Fitting a nanobody to a UPF0033 domain

The surface this nanobody covers is mostly helix, with a neighboring stretch of strand and a little loop, and it mixes charged side chains with nonpolar ones. It belongs to a UPF0033 domain-containing protein from Spirochaetaceae, and the sequence here may be just one domain of it. All structures and binding effects below are computed, not measured, and may be mistaken.

Target: MSKTDIQSNKTLELRDEVCPFTLAKSQQGLQELENGQILEVHLGNSESAANVPRSLDLEGHKVLSVDKLGRGHWKVLIEKAE

Starting nanobody: QVQLVESGGGLVQAGGSLRLSCAASRSDFSLLDIGWYRQAPGKQRELVADIDTDGDTFYADSVKGRFTIARDNAKNTAYLQMNSLKPEDTAVYYCNAFRPGGPPEFLWGQGTQVTVSS

Here is the predicted structure of the unmutated complex.
Amino acid sequence: MSKTDIQSNKTLELRDEVCPFTLAKSQQGLQELENGQILEVHLGNSESAANVPRSLDLEGHKVLSVDKLGRGHWKVLIEKAE
Amino acid sequence: QVQLVESGGGLVQAGGSLRLSCAASRSDFSLLDIGWYRQAPGKQRELVADIDTDGDTFYADSVKGRFTIARDNAKNTAYLQMNSLKPEDTAVYYCNAFRPGGPPEFLWGQGTQVTVSS
């Protein structure tokens, strides 16, 4: 098992996207989920890797992890909360 | 206990300048990504500028060429120099610190008001 044993309910591939579109698409992905379900987002730059989890945390969602998986590759796991 | 304190806001005329400070009471400040966000009345909080642990910066398009973010790790402080201010820059400005991980850690300041009059 990987360091994150969490299975996501929805995965977004956003490595070719930039801020603010990465945040907007992550918000849309969460809107499609029920409370307690998990969104996985793959990001390609450090600005999005900081802004997406910061903004979703501010909105009340639970950010479970932010991990750099390699060059130009960040993974964020977010649990939808009401 | 507040771990981030913003200062330097105020009233300024269009075309003027302000320097915001974000003082952290954290020994691990050098490990944090620091960001400045702003929120105007009736709008969502938006990213203005960000500086990572290596000193690399990001700016929103609306502030490029006018704002400069900097950090002084020895003083546990980040700064936002705001030049050529416009009425559209009027907002409460918030400092954020972020440490990645599982789980990550987020710190938000209380905010400082910036008002730009025409």

In the starting model, the binder's CDR3 loop spans helix and strand, while CDR1, CDR2 and several framework residues meet the helical part. Each variant is made from the running best, initially this design, and compared with it.

The first variant, N96E+F106R in CDR3, is predicted to destabilize the complex severely. Binder N96 hydrogen-bonds to target R54, and binder F106 lies against target P53, R54, D57 and V63. The variant has no reliable placement, so its contacts are unknown. Burying new charges may be costly, but neither mutation is tested alone.

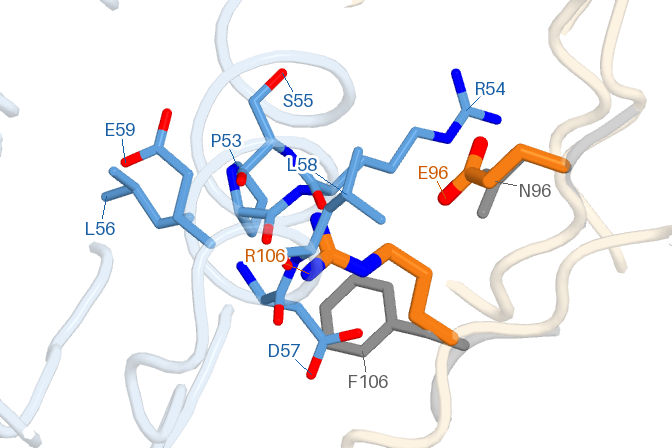
N96E+F106R near target P53, R54 and D57, with old side chains in gray, new ones in orange and target residues in blue. In every panel, a dashed line is a polar contact in that particular model; the text goes by what most predictions agree on, which may be fewer bonds.

F58Y, in CDR2, is predicted to destabilize the complex. The tyrosine rests on target E47 just as the phenylalanine does. Farther away, binder F98 loses contact with target A50 and P53, and binder P104 with target S65. How an added hydroxyl would cause those losses is unclear.

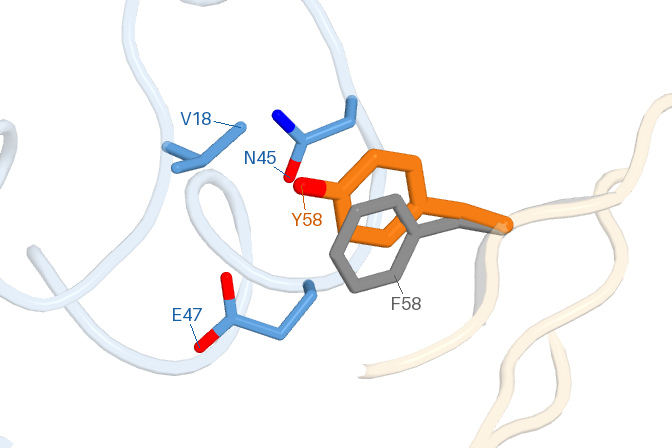
F58Y beside target V18, N45 and E47.

With F98E, the prediction is a large destabilization. In CDR3, binder F98 sits between helix and strand, touching target A50, P53, R54 and V66. Glutamate yields no trustworthy bound structure, plausibly because a carboxylate suits this largely nonpolar patch poorly, even with an arginine nearby.

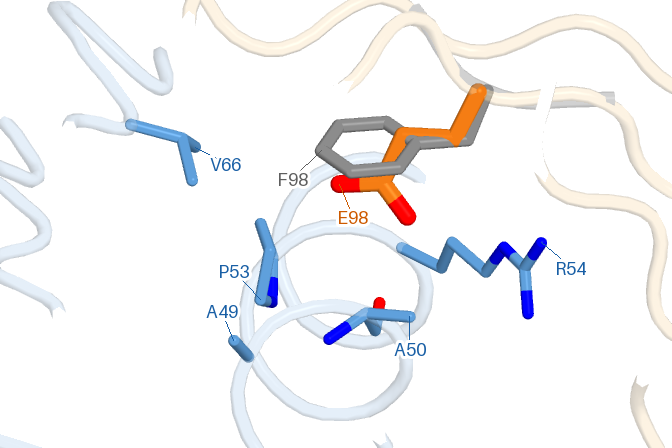
F98E among target A50, P53, R54 and V66.

F98Y+G102W is expected to destabilize the complex greatly. It adds a hydroxyl to that same ring and puts a bulky indole at binder G102, a CDR3 residue that only grazes target L64 and S65. Either could cause crowding, but the modelled arrangement is too uncertain to tell.

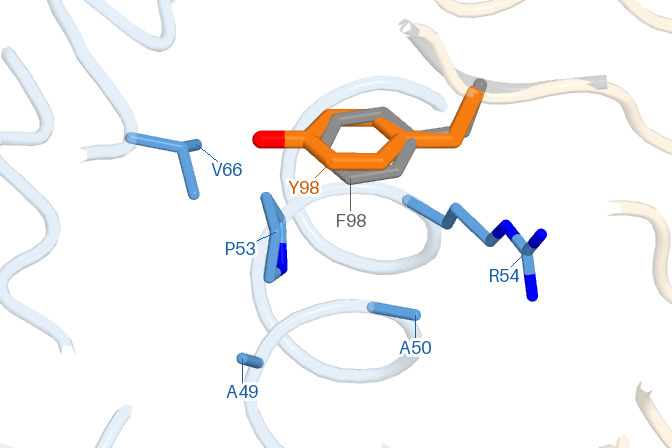
F98Y with target A50, P53, R54 and V66.

Combining CDR1 and CDR2 mutations, I34V+F58H is predicted to destabilize the complex. Binder position 34 hardly reaches target R54 with either side chain, while the histidine keeps target E47 and adds S46. Elsewhere, binder D50 loses its salt bridge to target R54 and binder F98 leaves target P53, which may outweigh the added contact.

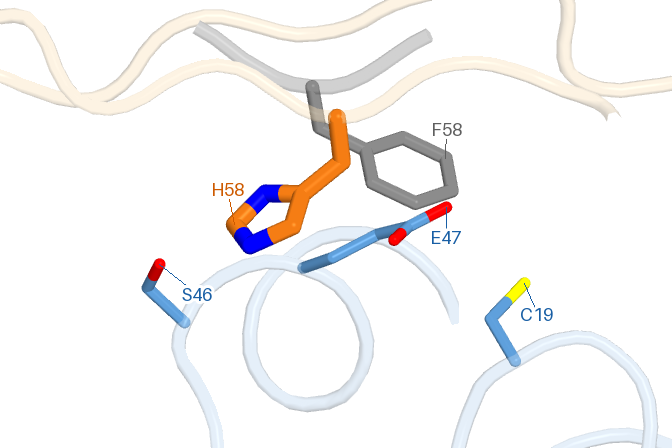
F58H next to target C19, S46 and E47.

For I34K+G35S in CDR1, a steep loss of stability is predicted. Both original residues merely brush target R54, and the variant cannot be placed with confidence, so contacts explain little. These positions usually help form a nanobody's folded core, which a lysine might disturb.

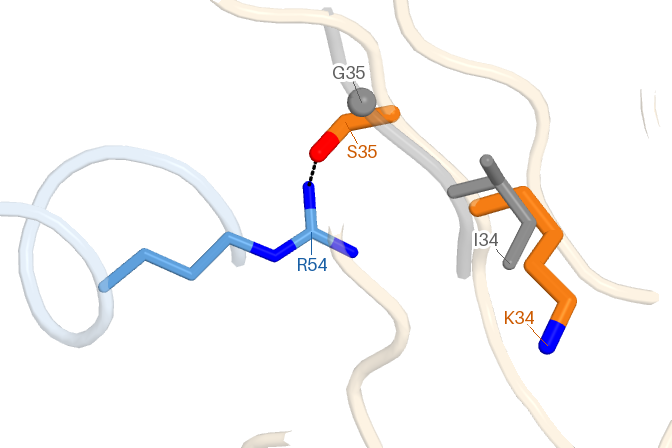
I34K+G35S alongside target R54.

P104H+F106T is predicted to destabilize the complex sharply. In CDR3, binder P104 lies along the target strand at V63, S65 and V66, and binder F106 reaches across to the helix. No dependable arrangement emerges with these more polar replacements, perhaps because nonpolar packing and the proline's stiffness disappear together.

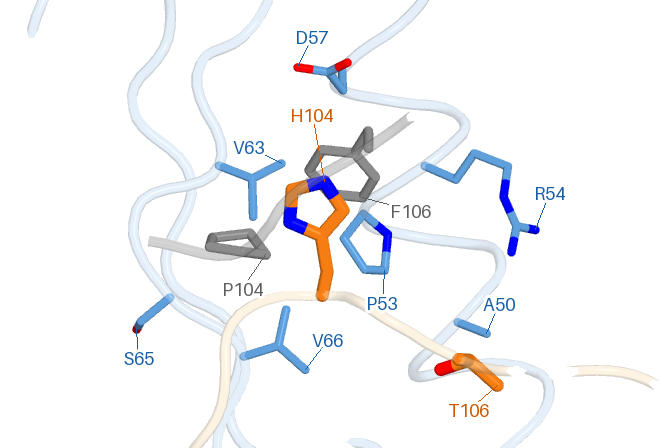
P104H+F106T facing target P53, R54, D57, V63, S65 and V66.

F98I comes with a large predicted destabilization. Isoleucine is hydrophobic too, yet replacing the ring that covers target A50, P53, R54 and V66 leaves the binder's position unresolved. This suggests that shape matters here, and that a shorter, branched side chain cannot substitute for a flat ring.

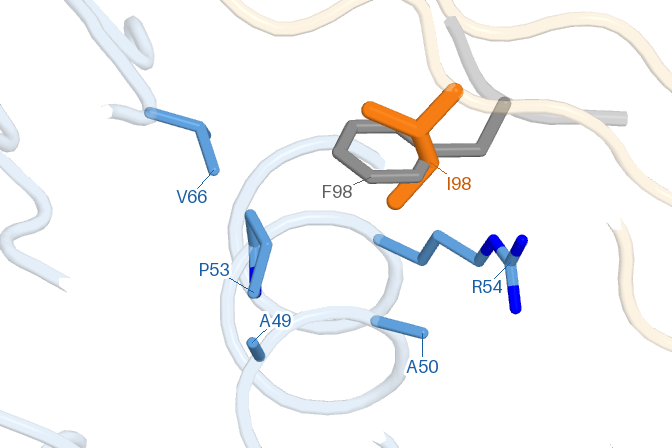
F98I amid target A50, P53, R54 and V66.

The N96I+F106W variant is predicted to destabilize the complex. Isoleucine cannot make the asparagine's hydrogen bond to target R54 and finds no lasting partner, while tryptophan keeps target P53 and R54 but drops D57 and V63. Binder L47, D50 and D52 gain contacts with target E47, S46 and K68, respectively. These apparently fail to compensate, as binder D33 and Y37 also lose contacts with target R54, and binder R45 with target L58.

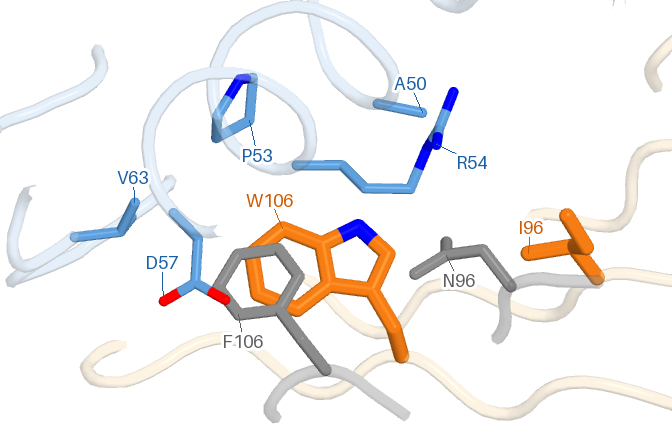
N96I+F106W near target P53, R54, D57 and V63.

F58N+N96L makes the complex far less stable in the prediction. It removes the binder ring resting on target E47 and the amide that hydrogen-bonds to target R54. With no credible model of the new interface, the damage cannot be divided between them.

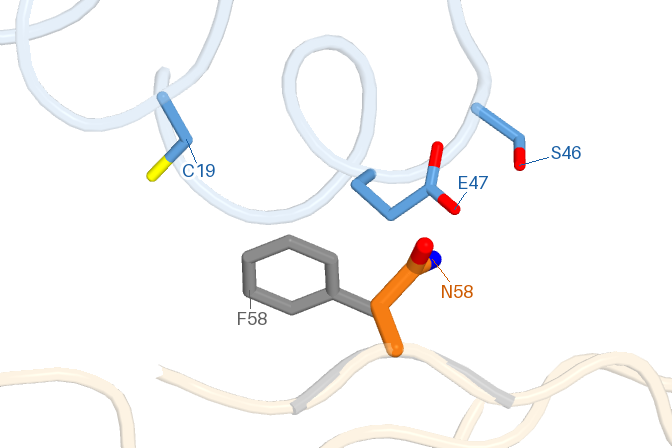
F58N beside target C19, S46 and E47.

F98T is predicted to destabilize the complex heavily. Threonine is small and partly polar, and probably cannot span the gap from target A50 and P53 to V66 as phenylalanine does. Where this variant would sit remains uncertain.

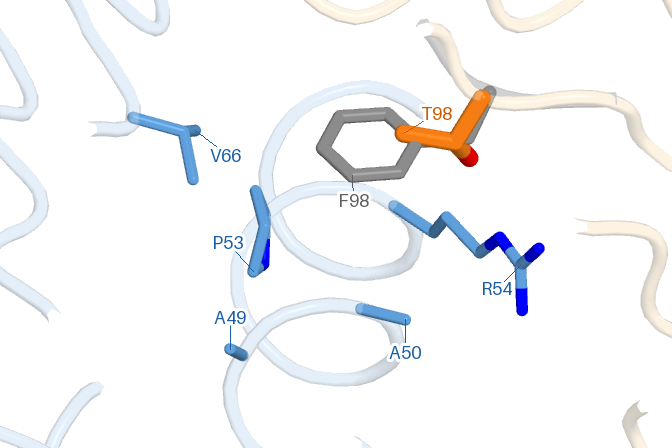
F98T among target A50, P53, R54 and V66.

A large destabilization is also predicted for F58M. Methionine swaps the ring against target E47 for a flexible chain, and no convincing bound position results. A rigid, flat side chain may matter here, though that contact hardly explains so big an effect.

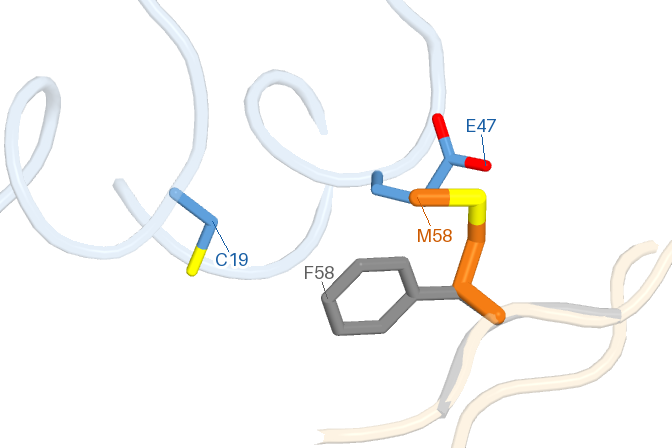
F58M with target C19 and E47.

F106Y is predicted to leave stability about unchanged. The binder shifts, with tyrosine keeping target R54, giving up P53, D57 and V63, and both touching target A50 and hydrogen-bonding to its backbone. Binder L47, D50 and T53 pick up target E47, S46 and K68, respectively, while binder D33 and Y37 lose contacts with target R54, and binder R45 with target L58. Gains and losses seem to cancel, and the starting design remains the running best.

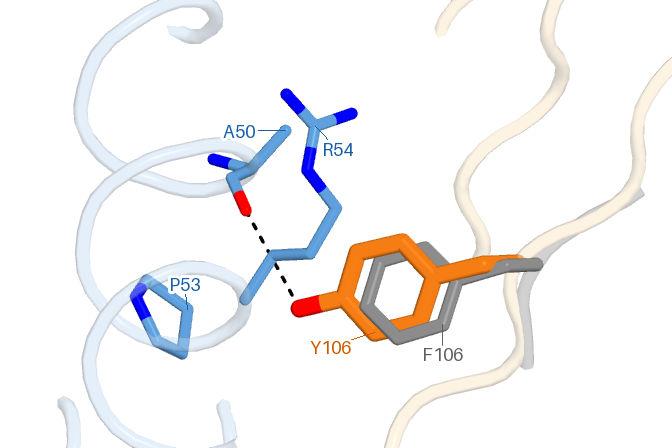
F106Y against target A50, P53 and R54.

F58Y+F106I is predicted to stabilize the complex and becomes the running best. Binder Y58 touches target C19 as well as E47, while binder I106 keeps target R54 and D57 without the old ring's reach to P53 and V63. Since F58Y alone is unfavorable, F106I makes the difference in that background, perhaps by letting the binder settle more comfortably. Whether it would help without Y58 is untested.

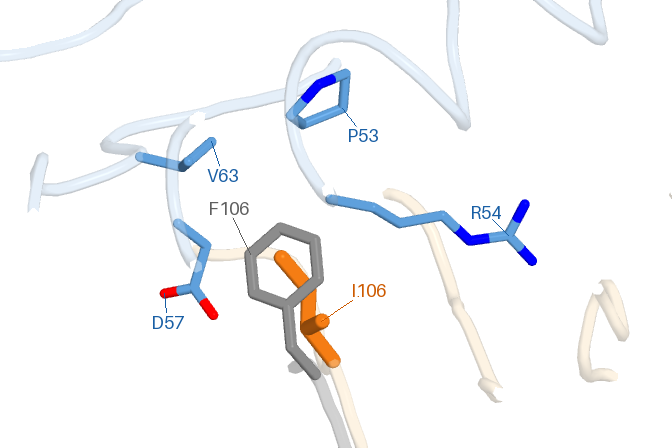
F106I near target P53, R54, D57 and V63.

Adding L31D+G102S is predicted to stabilize the complex further, and both mutations are carried forward. Binder position 31, in CDR1, has no persistent target contact before or after. In CDR3, where glycine only skims target K3, L64 and S65, serine rests against K3 and S65 and hydrogen-bonds to target D67. That is a plausible source of the gain, but an indirect contribution from L31D cannot be excluded.

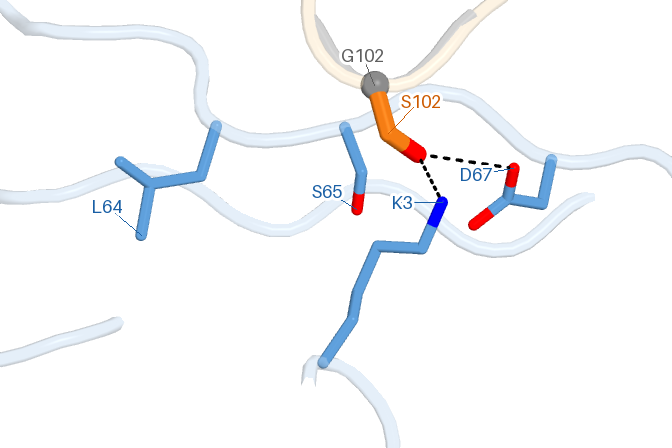
G102S beside target K3, L64, S65 and D67.

F98A+G101Y is expected to destabilize this complex markedly, falling far behind the running best. The binder adopts a different orientation, with A98 at target S46 and E47, away from the phenylalanine's patch. Binder Y101 touches target V66 and W74 but lacks the glycine's backbone-to-backbone hydrogen bond with V66. Losing both ring and bond probably unseats CDR3.

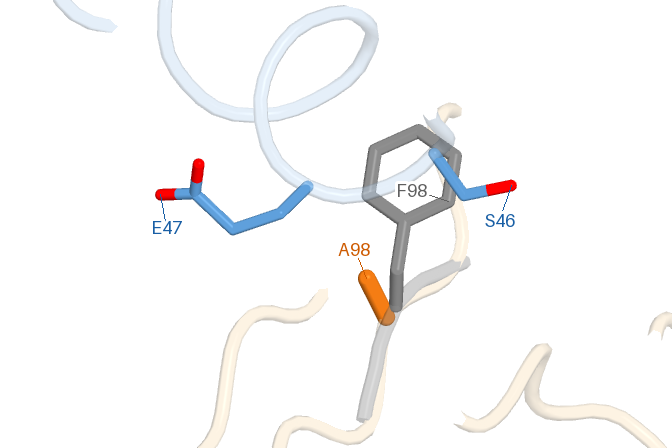
F98A next to target S46 and E47.

D33S, in CDR1, is predicted to stabilize the complex and joins the running best. The aspartate hydrogen-bonds to target R54 through its backbone, but forms no salt bridge. Serine keeps that bond and also engages R54 with its hydroxyl. A small, well-placed polar group seems more useful here than an opposite charge.

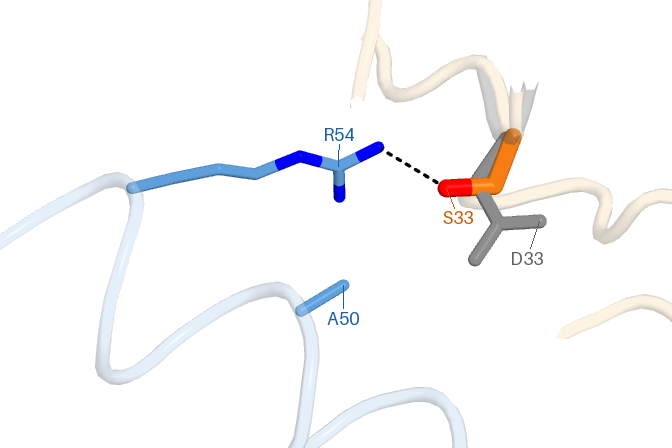
D33S with target A50 and R54.

For N96W+P104R, the prediction is a strongly destabilized complex. The binder sits differently: position 96 trades its hydrogen bond to target R54 for contact with target E47, and position 104 leaves target V63, S65 and V66 for a salt bridge with D57. The new charge pair apparently cannot replace the original fit.

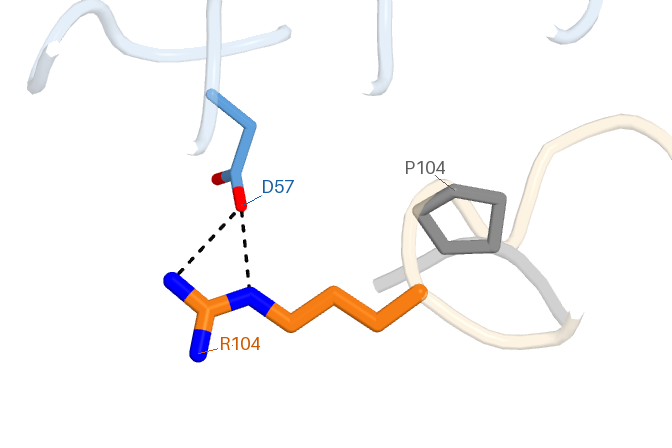
P104R alongside target D57.

The best design overall carries L31D+D33S+F58Y+G102S+I106 in place of the starting residues, the last being the F106I mutation. It is predicted to form a much more stable complex than the start, with a confidently modelled interface.

Final nanobody: QVQLVESGGGLVQAGGSLRLSCAASRSDFSDLSIGWYRQAPGKQRELVADIDTDGDTYYADSVKGRFTIARDNAKNTAYLQMNSLKPEDTAVYYCNAFRPGSPPEILWGQGTQVTVSS

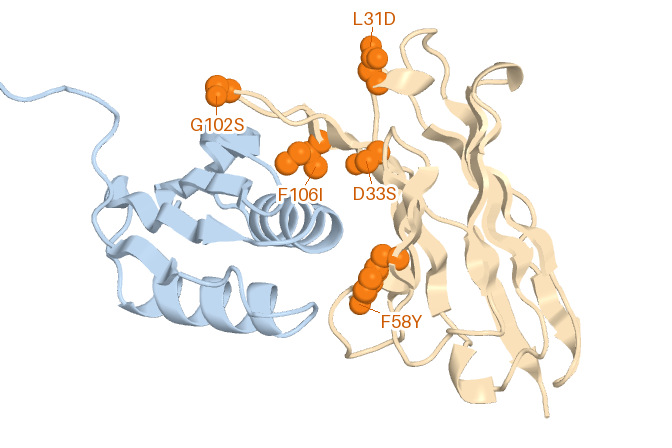
The whole final complex, with the target in pale blue, the binder in pale orange and side chains that differ from the start as orange spheres.

The predictions favor a binder that surrounds target R54. Binder S33 and N96 supply hydrogen bonds and D50 a salt bridge, while Y37, F98, I106 and W108 press against the arginine. Between helix and strand, they favor phenylalanine at binder position 98, where glutamate, isoleucine and threonine each fare far worse. Along the target strand, compact binder residues fit: P100, G101 with its backbone bond to target V66, S102 and P104. The serine keeps target S65 in the final model, though its bond to target D67 does not persist.

Near target C19 and E47, the favored binder residue is Y58, provided it comes with I106. The predictions argue against removing the binder's F98 ring, replacing its ring at 58 with a flexible chain, or adding charge simply because an opposite charge lies nearby. Changes to binder I34, G35, N96, G101 and P104 also look risky, although each is tested only alongside another mutation.